The target is an NTF2 fold domain-containing protein from bacteria.

Target sequence: MSYIAKITESIHYEVYKEYEAVLLKIKSSERIVIIGDFYGDVEKVIISPKEEYCIMAGCGVIVYYLKEPFAPYDYKKKTGQWKEWYRTGDIWIESVMLDRNNHLVVKMENGNISKIKLI

Starting nanobody, numbered sequentially along its chain: QVQLVESGGGLVQPGGSLRLSCAASGFTISNAFMYWVRQAPGKGPEWLSHMGISGDKTKYTDSVKGRFTISRDNAKNTLYLQMNSLKPDDTAVYYCVALPVGYTLRYYWGQGTQVTVSS

All structures and binding outcomes here are computational predictions, and none comes from an assay.

## Candidate 1: Gly102 and Tyr107

The swaps are p.Gly102Glu and p.Tyr107Gly, both in the binder's CDR3. Gly102 forms a backbone-to-backbone hydrogen bond with target Ile32, and Tyr107 hydrogen-bonds to the backbone of target Ile4.

The pair is thought to leave the binder far less able to bind, so the starting design remains the incumbent. No reliable pose emerges. A side chain at 102 may crowd the backbone pairing, or the ring at 107 may be missed.

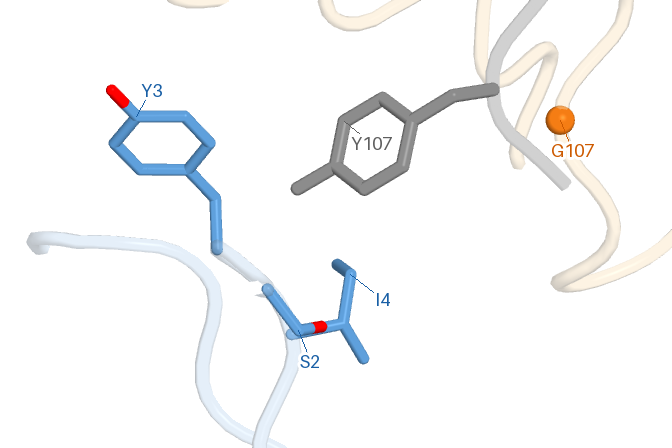
Binder swap p.Tyr107Gly, old side chain in gray and new in orange, beside target Ser2, Tyr3 and Ile4 in blue. Each close-up shows one of several predicted models, with close polar atoms joined by dashes; the description keeps to bonds found in a majority of the models.

## Candidate 2: Tyr35 and Tyr107

This candidate combines p.Tyr35Leu in CDR1 with p.Tyr107Leu. The tyrosines hydrogen-bond to target Glu18 and the target's Ile4 backbone, respectively.

Computationally, it binds very unfavorably compared with the incumbent and is dropped. Its placement is uncertain. Leucine has neither ring nor hydroxyl, and either position could be responsible.

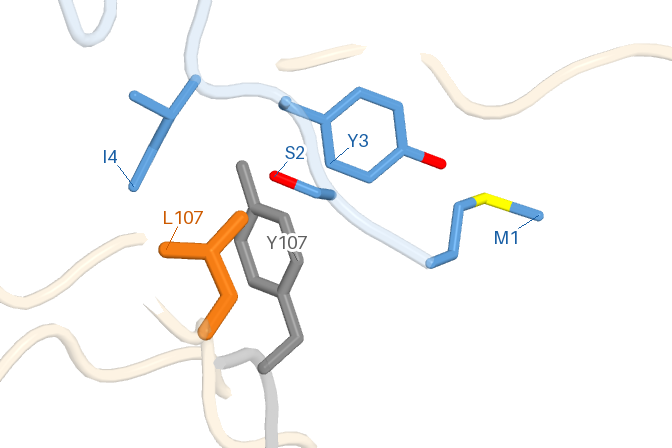
Binder swap p.Tyr107Leu beside target Met1, Ser2, Tyr3 and Ile4.

## Candidate 3: Leu105

The lone swap, p.Leu105Tyr, replaces a CDR3 leucine nestled among target Ile4, Tyr16, Leu23 and Ile32.

Its predicted effect is to weaken binding greatly, and leucine stays. No dependable complex forms, probably because this hydrophobic patch cannot accommodate a longer, rigid ring with a polar tip.

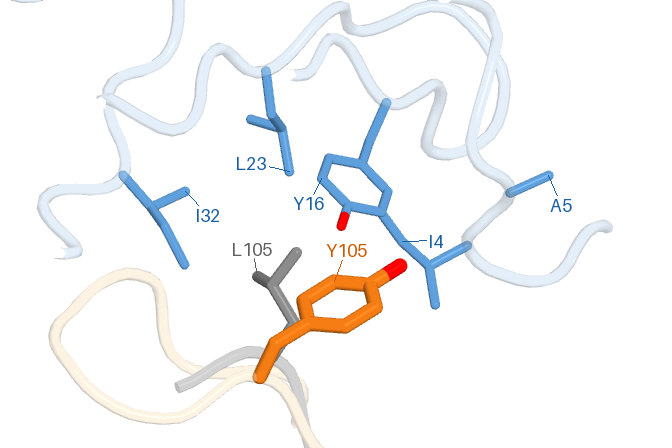
Binder swap p.Leu105Tyr, laid onto the incumbent's pose, among target Ile4, Tyr16, Leu23 and Ile32.

## Candidate 4: Phe33 and Ile53

Here p.Phe33Tyr in CDR1 accompanies p.Ile53Val in CDR2. Phe33 rests against target Glu18, Ala21 and Leu23, while Ile53 only grazes target Ile34.

The variant is expected to be much less able to bind and is set aside. It has no settled pose. Burying a new hydroxyl at 33 is a plausible cost, though shortening residue 53 cannot be ruled out.

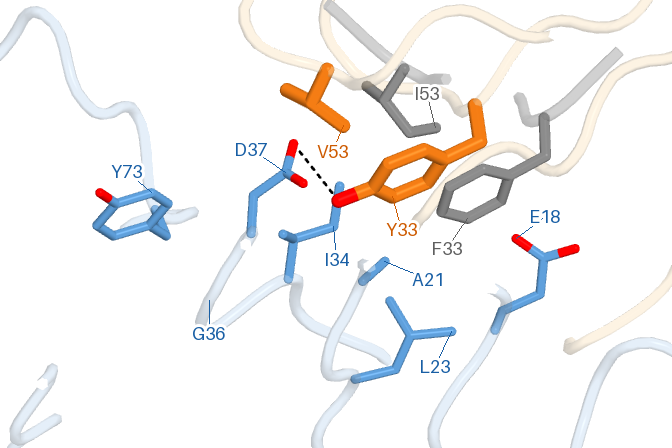
Binder swaps p.Phe33Tyr and p.Ile53Val near target Glu18, Ala21, Leu23 and Ile34.

## Candidate 5: Lys57 and Lys59

The CDR2 swaps are p.Lys57Asn and p.Lys59Asn. Lys57 forms salt bridges with target Glu20 and Asp37 and a hydrogen bond to the backbone of target Phe38. Lys59 lies against target Tyr19 and also pairs with Glu20.

In the model, this candidate binds less favorably than the incumbent, which stands. Asn57 hydrogen-bonds to target Asp37 and Asn59 still touches target Tyr19, but the salt bridges are gone. Neutral amides probably complement this acidic patch less well.

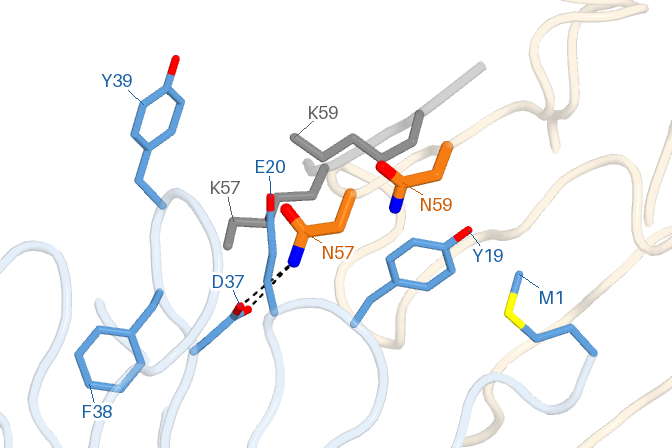
Binder swaps p.Lys57Asn and p.Lys59Asn facing target Tyr19, Glu20, Asp37 and Phe38.

## Candidate 6: Ser54

The swap p.Ser54Ile replaces a CDR2 serine that just brushes target Tyr75.

Its computed effect is to strengthen binding, and this becomes the incumbent. Ile54 nestles against target Ile34, Asp37, Tyr73 and Tyr75, while binder Asp56 loses its hydrogen bond to Tyr75. The added nonpolar burial probably outweighs that loss.

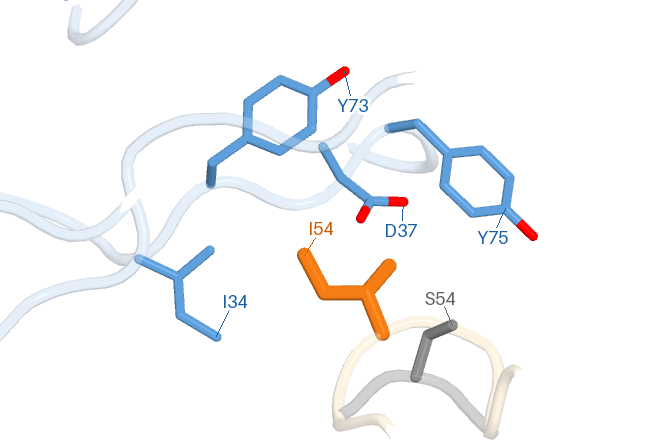
Binder swap p.Ser54Ile among target Ile34, Asp37, Tyr73 and Tyr75.

## Candidate 7: Thr104

In CDR3, p.Thr104Pro replaces a threonine with no consistent target contact.

The variant is thought to be better able to bind and is carried forward. Pro104 only skims target Glu30 and Arg31, but nearby contacts shift. The binder's Gly102 backbone gains a hydrogen bond to target Arg31, and binder Tyr103 trades packing against Arg31 for backbone pairing with target Ile32. Binder Leu99 moves from target Ile4 to Ile32, and binder Lys59 loses its salt bridge to target Glu20. Proline restricts the backbone and may hold the loop in a shape suited to the target's strand.

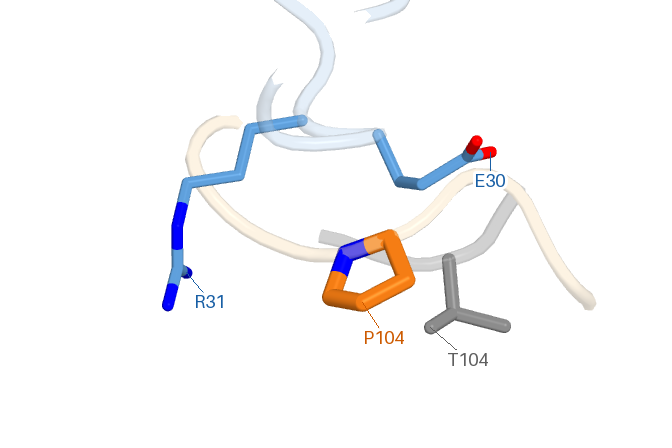
Binder swap p.Thr104Pro beside target Glu30 and Arg31.

## Candidate 8: Leu105

The swap is p.Leu105Arg. The leucine now contacts target Tyr16, Lys25 and Ile32 and pairs its backbone with that of target Glu30.

Computationally, this binder compares very poorly with the incumbent and is discarded. No trustworthy pose results. A positive charge is likely unwelcome among hydrophobic side chains and close to target Lys25.

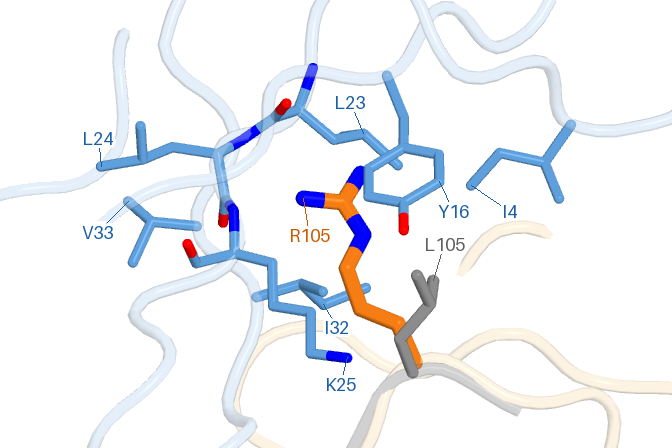
Binder swap p.Leu105Arg, laid onto the incumbent's pose, near target Ile4, Tyr16, Lys25 and Ile32.

## Candidate 9: His50 and Lys59

This candidate makes p.His50Met and p.Lys59Asp in CDR2. His50 hydrogen-bonds to target Glu18 and lies against both it and target Tyr19. Lys59 also touches Tyr19.

Together the swaps are predicted to strengthen binding, and both join the incumbent. Met50 and Asp59 each contact target Met1 and Tyr19, and binder Lys57 now reaches Tyr19 too. Better packing may repay the lost hydrogen bond, and Lys59 has no salt bridge left to lose. Neither swap can be credited alone.

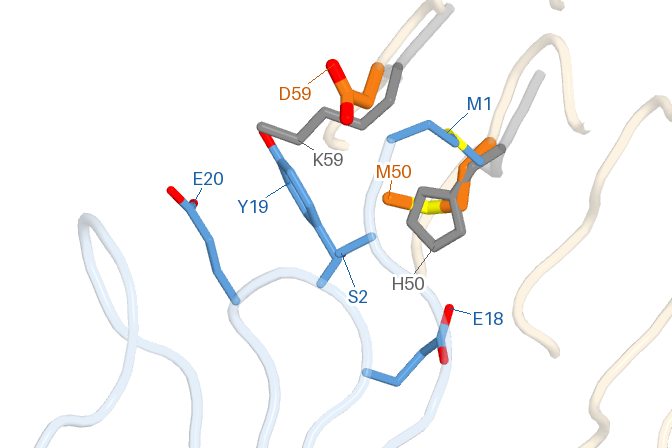
Binder swaps p.His50Met and p.Lys59Asp near target Met1, Glu18, Tyr19 and Glu20.

## Candidate 10: Ile54 and Tyr103

The swaps are p.Ile54Phe and p.Tyr103Asn. Ile54 sits among target Ile34, Asp37, Tyr73 and Tyr75, and Tyr103 shares a backbone hydrogen bond with target Ile32.

The pair is thought to leave the binder less able to bind, and neither is kept. Phe54 touches target Asp74 in place of Tyr73, and binder Asp56 regains its bond to target Tyr75. Asn103 loses the backbone bond, merely grazing target Glu30 and Ile32, and binder Leu99 leaves Ile32. Looser strand pairing may be the cost, although the ring at 54 could contribute.

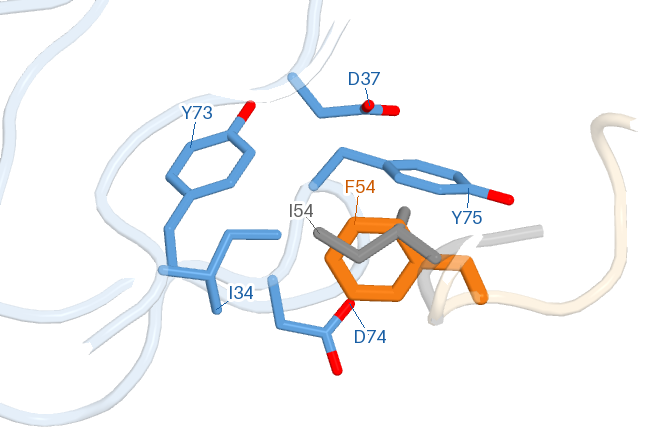
Binder swap p.Ile54Phe among target Ile34, Asp37, Tyr73, Asp74 and Tyr75.

## Candidate 11: Phe33 and Tyr35

In CDR1, p.Phe33Tyr adds a hydroxyl and p.Tyr35Phe removes one. Phe33 contacts target Glu18, Ala21 and Leu23. Tyr35 touches target Met1 and Glu18 and hydrogen-bonds to the latter.

Modelled binding is far less favorable than the incumbent's, so both are dropped. The pose is unresolved. Both candidates with Tyr33 fare badly, which casts suspicion on that hydroxyl, but Phe35 also cannot hydrogen-bond to target Glu18.

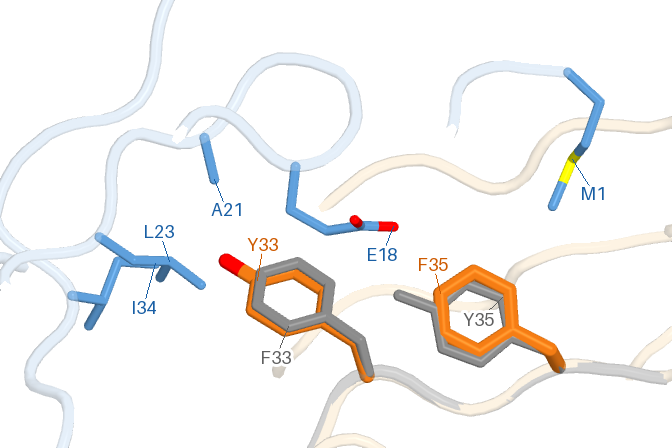
Binder swaps p.Phe33Tyr and p.Tyr35Phe, laid onto the incumbent's pose, near target Met1, Glu18, Ala21 and Leu23.

## Candidate 12: Gly55

The swap p.Gly55Asp adds a side chain at a CDR2 position with no lasting target contact.

It is predicted to leave binding about as it is, and the incumbent stays. Asp55 leans on target Tyr75 and hydrogen-bonds to it. The cost of partly desolvating a carboxylate may cancel that gain.

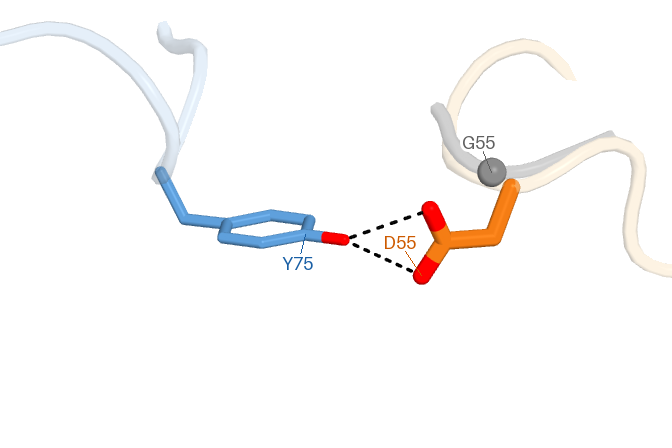
Binder swap p.Gly55Asp beside target Tyr75.

## Candidate 13: Gly55 and Tyr107

Here p.Gly55Asp comes with p.Tyr107Phe. Gly55 has no regular partner, while Tyr107 rests on target Ile4 and hydrogen-bonds to its backbone.

The variant is expected to be better able to bind, and both swaps are carried forward. Asp55 again engages target Tyr75, and Phe107 stays against target Ile4 without the hydrogen bond. Since Asp55 alone changes little, the gain points to Phe107, at least alongside Asp55. The hydroxyl may cost more to bury than its bond returns.

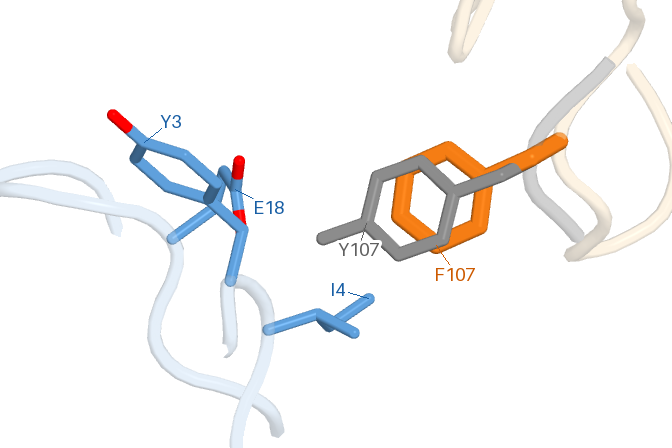
Binder swap p.Tyr107Phe near target Tyr3, Ile4 and Glu18.

## Candidate 14: Leu105

The swap is p.Leu105Ile. The leucine touches target Ile4, Tyr16, Lys25 and Ile32, with a backbone hydrogen bond to target Glu30.

Computationally, this candidate binds unfavorably compared with the incumbent, and leucine is retained. Ile105 keeps the same partners, so the contacts do not explain the loss. Branching nearer the backbone may fit less snugly.

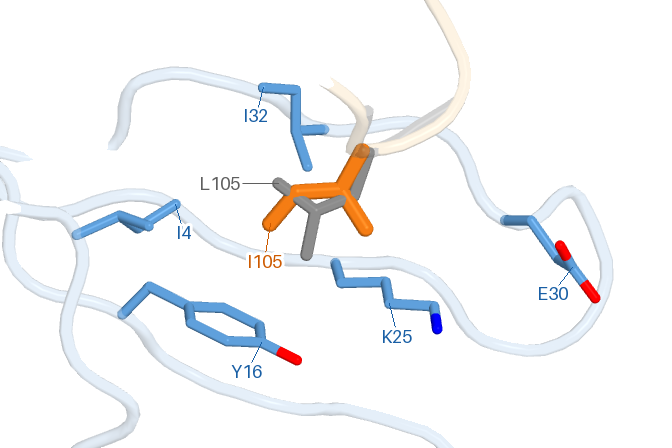
Binder swap p.Leu105Ile among target Ile4, Tyr16, Lys25, Glu30 and Ile32.

## Candidate 15: Lys57 and Phe107

This candidate pairs p.Lys57Asn with p.Phe107Trp. Lys57 bridges target Glu20 and Asp37, bonds to the target's Phe38 backbone and touches target Tyr19. Phe107 rests on target Ile4.

The predicted effect is to weaken binding sharply, and the incumbent stands. Asn57 keeps only the Tyr19 contact, Trp107 still meets Ile4, and the binder's framework Trp47 loses contact with target Tyr3. The missing charge probably matters, and the larger ring may also disturb packing at the target's N-terminus.

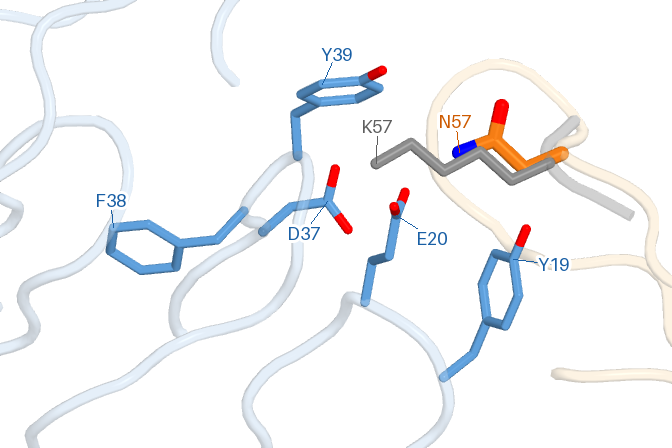
Binder swap p.Lys57Asn facing target Tyr19, Glu20, Asp37 and Phe38.

## Candidate 16: Lys57 and Gly102

The swaps are p.Lys57Trp and p.Gly102Asp. Lys57 engages target Tyr19, Glu20, Asp37 and Phe38, while the Gly102 backbone hydrogen-bonds to target Arg31 and Ile32.

The variant is thought to be far less able to bind and is rejected. It cannot be placed reliably. Tryptophan cannot form the salt bridges, and aspartate may distort the strand pairing, so either could account for the loss.

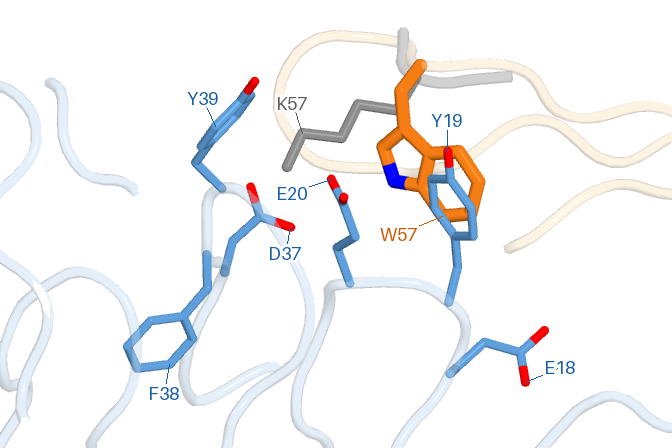
Binder swap p.Lys57Trp, laid onto the incumbent's pose, near target Tyr19, Glu20, Asp37 and Phe38.

## Candidate 17: Pro100

In CDR3, p.Pro100Glu replaces a proline in only glancing contact with target Ile32.

In the computation, it binds much less favorably than the incumbent, so proline stays. No convincing pose appears, which so slight a contact does not explain. Proline may instead set the path of the loop.

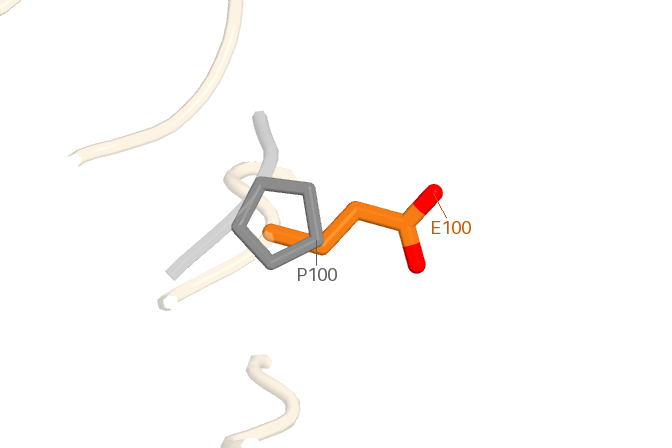
Binder swap p.Pro100Glu, laid onto the incumbent's pose, with no target residue near enough to draw.

## Candidate 18: Lys57 and Gly102

Here p.Lys57Asn accompanies p.Gly102Glu. Lys57 supplies the salt bridges to target Glu20 and Asp37, and Gly102 the backbone bonds to target Arg31 and Ile32.

Their expected effect is to weaken binding severely, leaving the incumbent in place. No well-defined complex emerges. Lost charge pairing and a crowded backbone are both plausible causes and cannot be separated here.

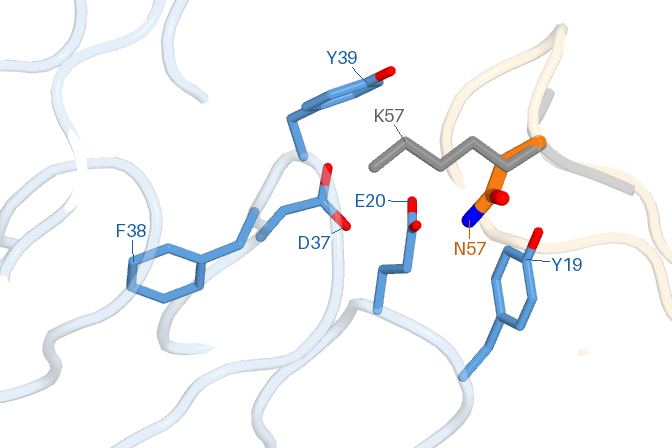
Binder swap p.Lys57Asn, laid onto the incumbent's pose, near target Tyr19, Glu20, Asp37 and Phe38.

## The best design and what the target wants

Candidate 13 is the best overall, with predicted binding far better than the starting design's. It carries p.His50Met, p.Ser54Ile, p.Gly55Asp, p.Lys59Asp, p.Thr104Pro and p.Tyr107Phe.

Final sequence: QVQLVESGGGLVQPGGSLRLSCAASGFTISNAFMYWVRQAPGKGPEWLSMMGIIDDKTDYTDSVKGRFTISRDNAKNTLYLQMNSLKPDDTAVYYCVALPVGYPLRFYWGQGTQVTVSS

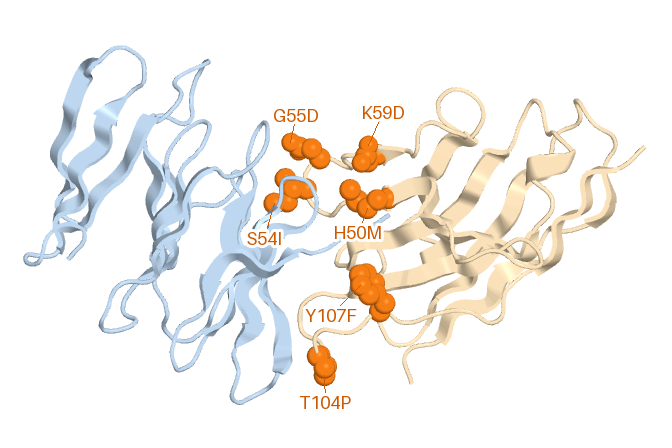
The final complex, target in pale blue and binder in pale orange, with side chains that differ from the start as orange spheres.

The predictions favor a CDR3 whose backbone pairs with the target strand from Glu30 to Ile32, apparently helped by binder Pro100, Gly102 and Pro104. They favor leucine at binder position 105, against target Ile4, Tyr16, Lys25 and Ile32, and phenylalanine at 107, against target Ile4.

In CDR2 they favor a hydrophobic isoleucine at 54, near target Ile34, Tyr73 and Tyr75, and a positive lysine at 57, between target Glu20 and Asp37. Binder Met50 and Asp59 are supported only as a pair, and Asp55 is about neutral alone. The binder's aromatic Phe33, Tyr35 and Trp47 complete the interface around target Glu18 and the target's N-terminus.

The predictions argue most directly against tyrosine, arginine or even isoleucine at binder position 105, and against glutamate at 100. On the weaker evidence of paired swaps, they also favor avoiding an acidic side chain at 102, a hydroxyl at 33, the loss of tyrosine at 35 and the loss of positive charge at 57.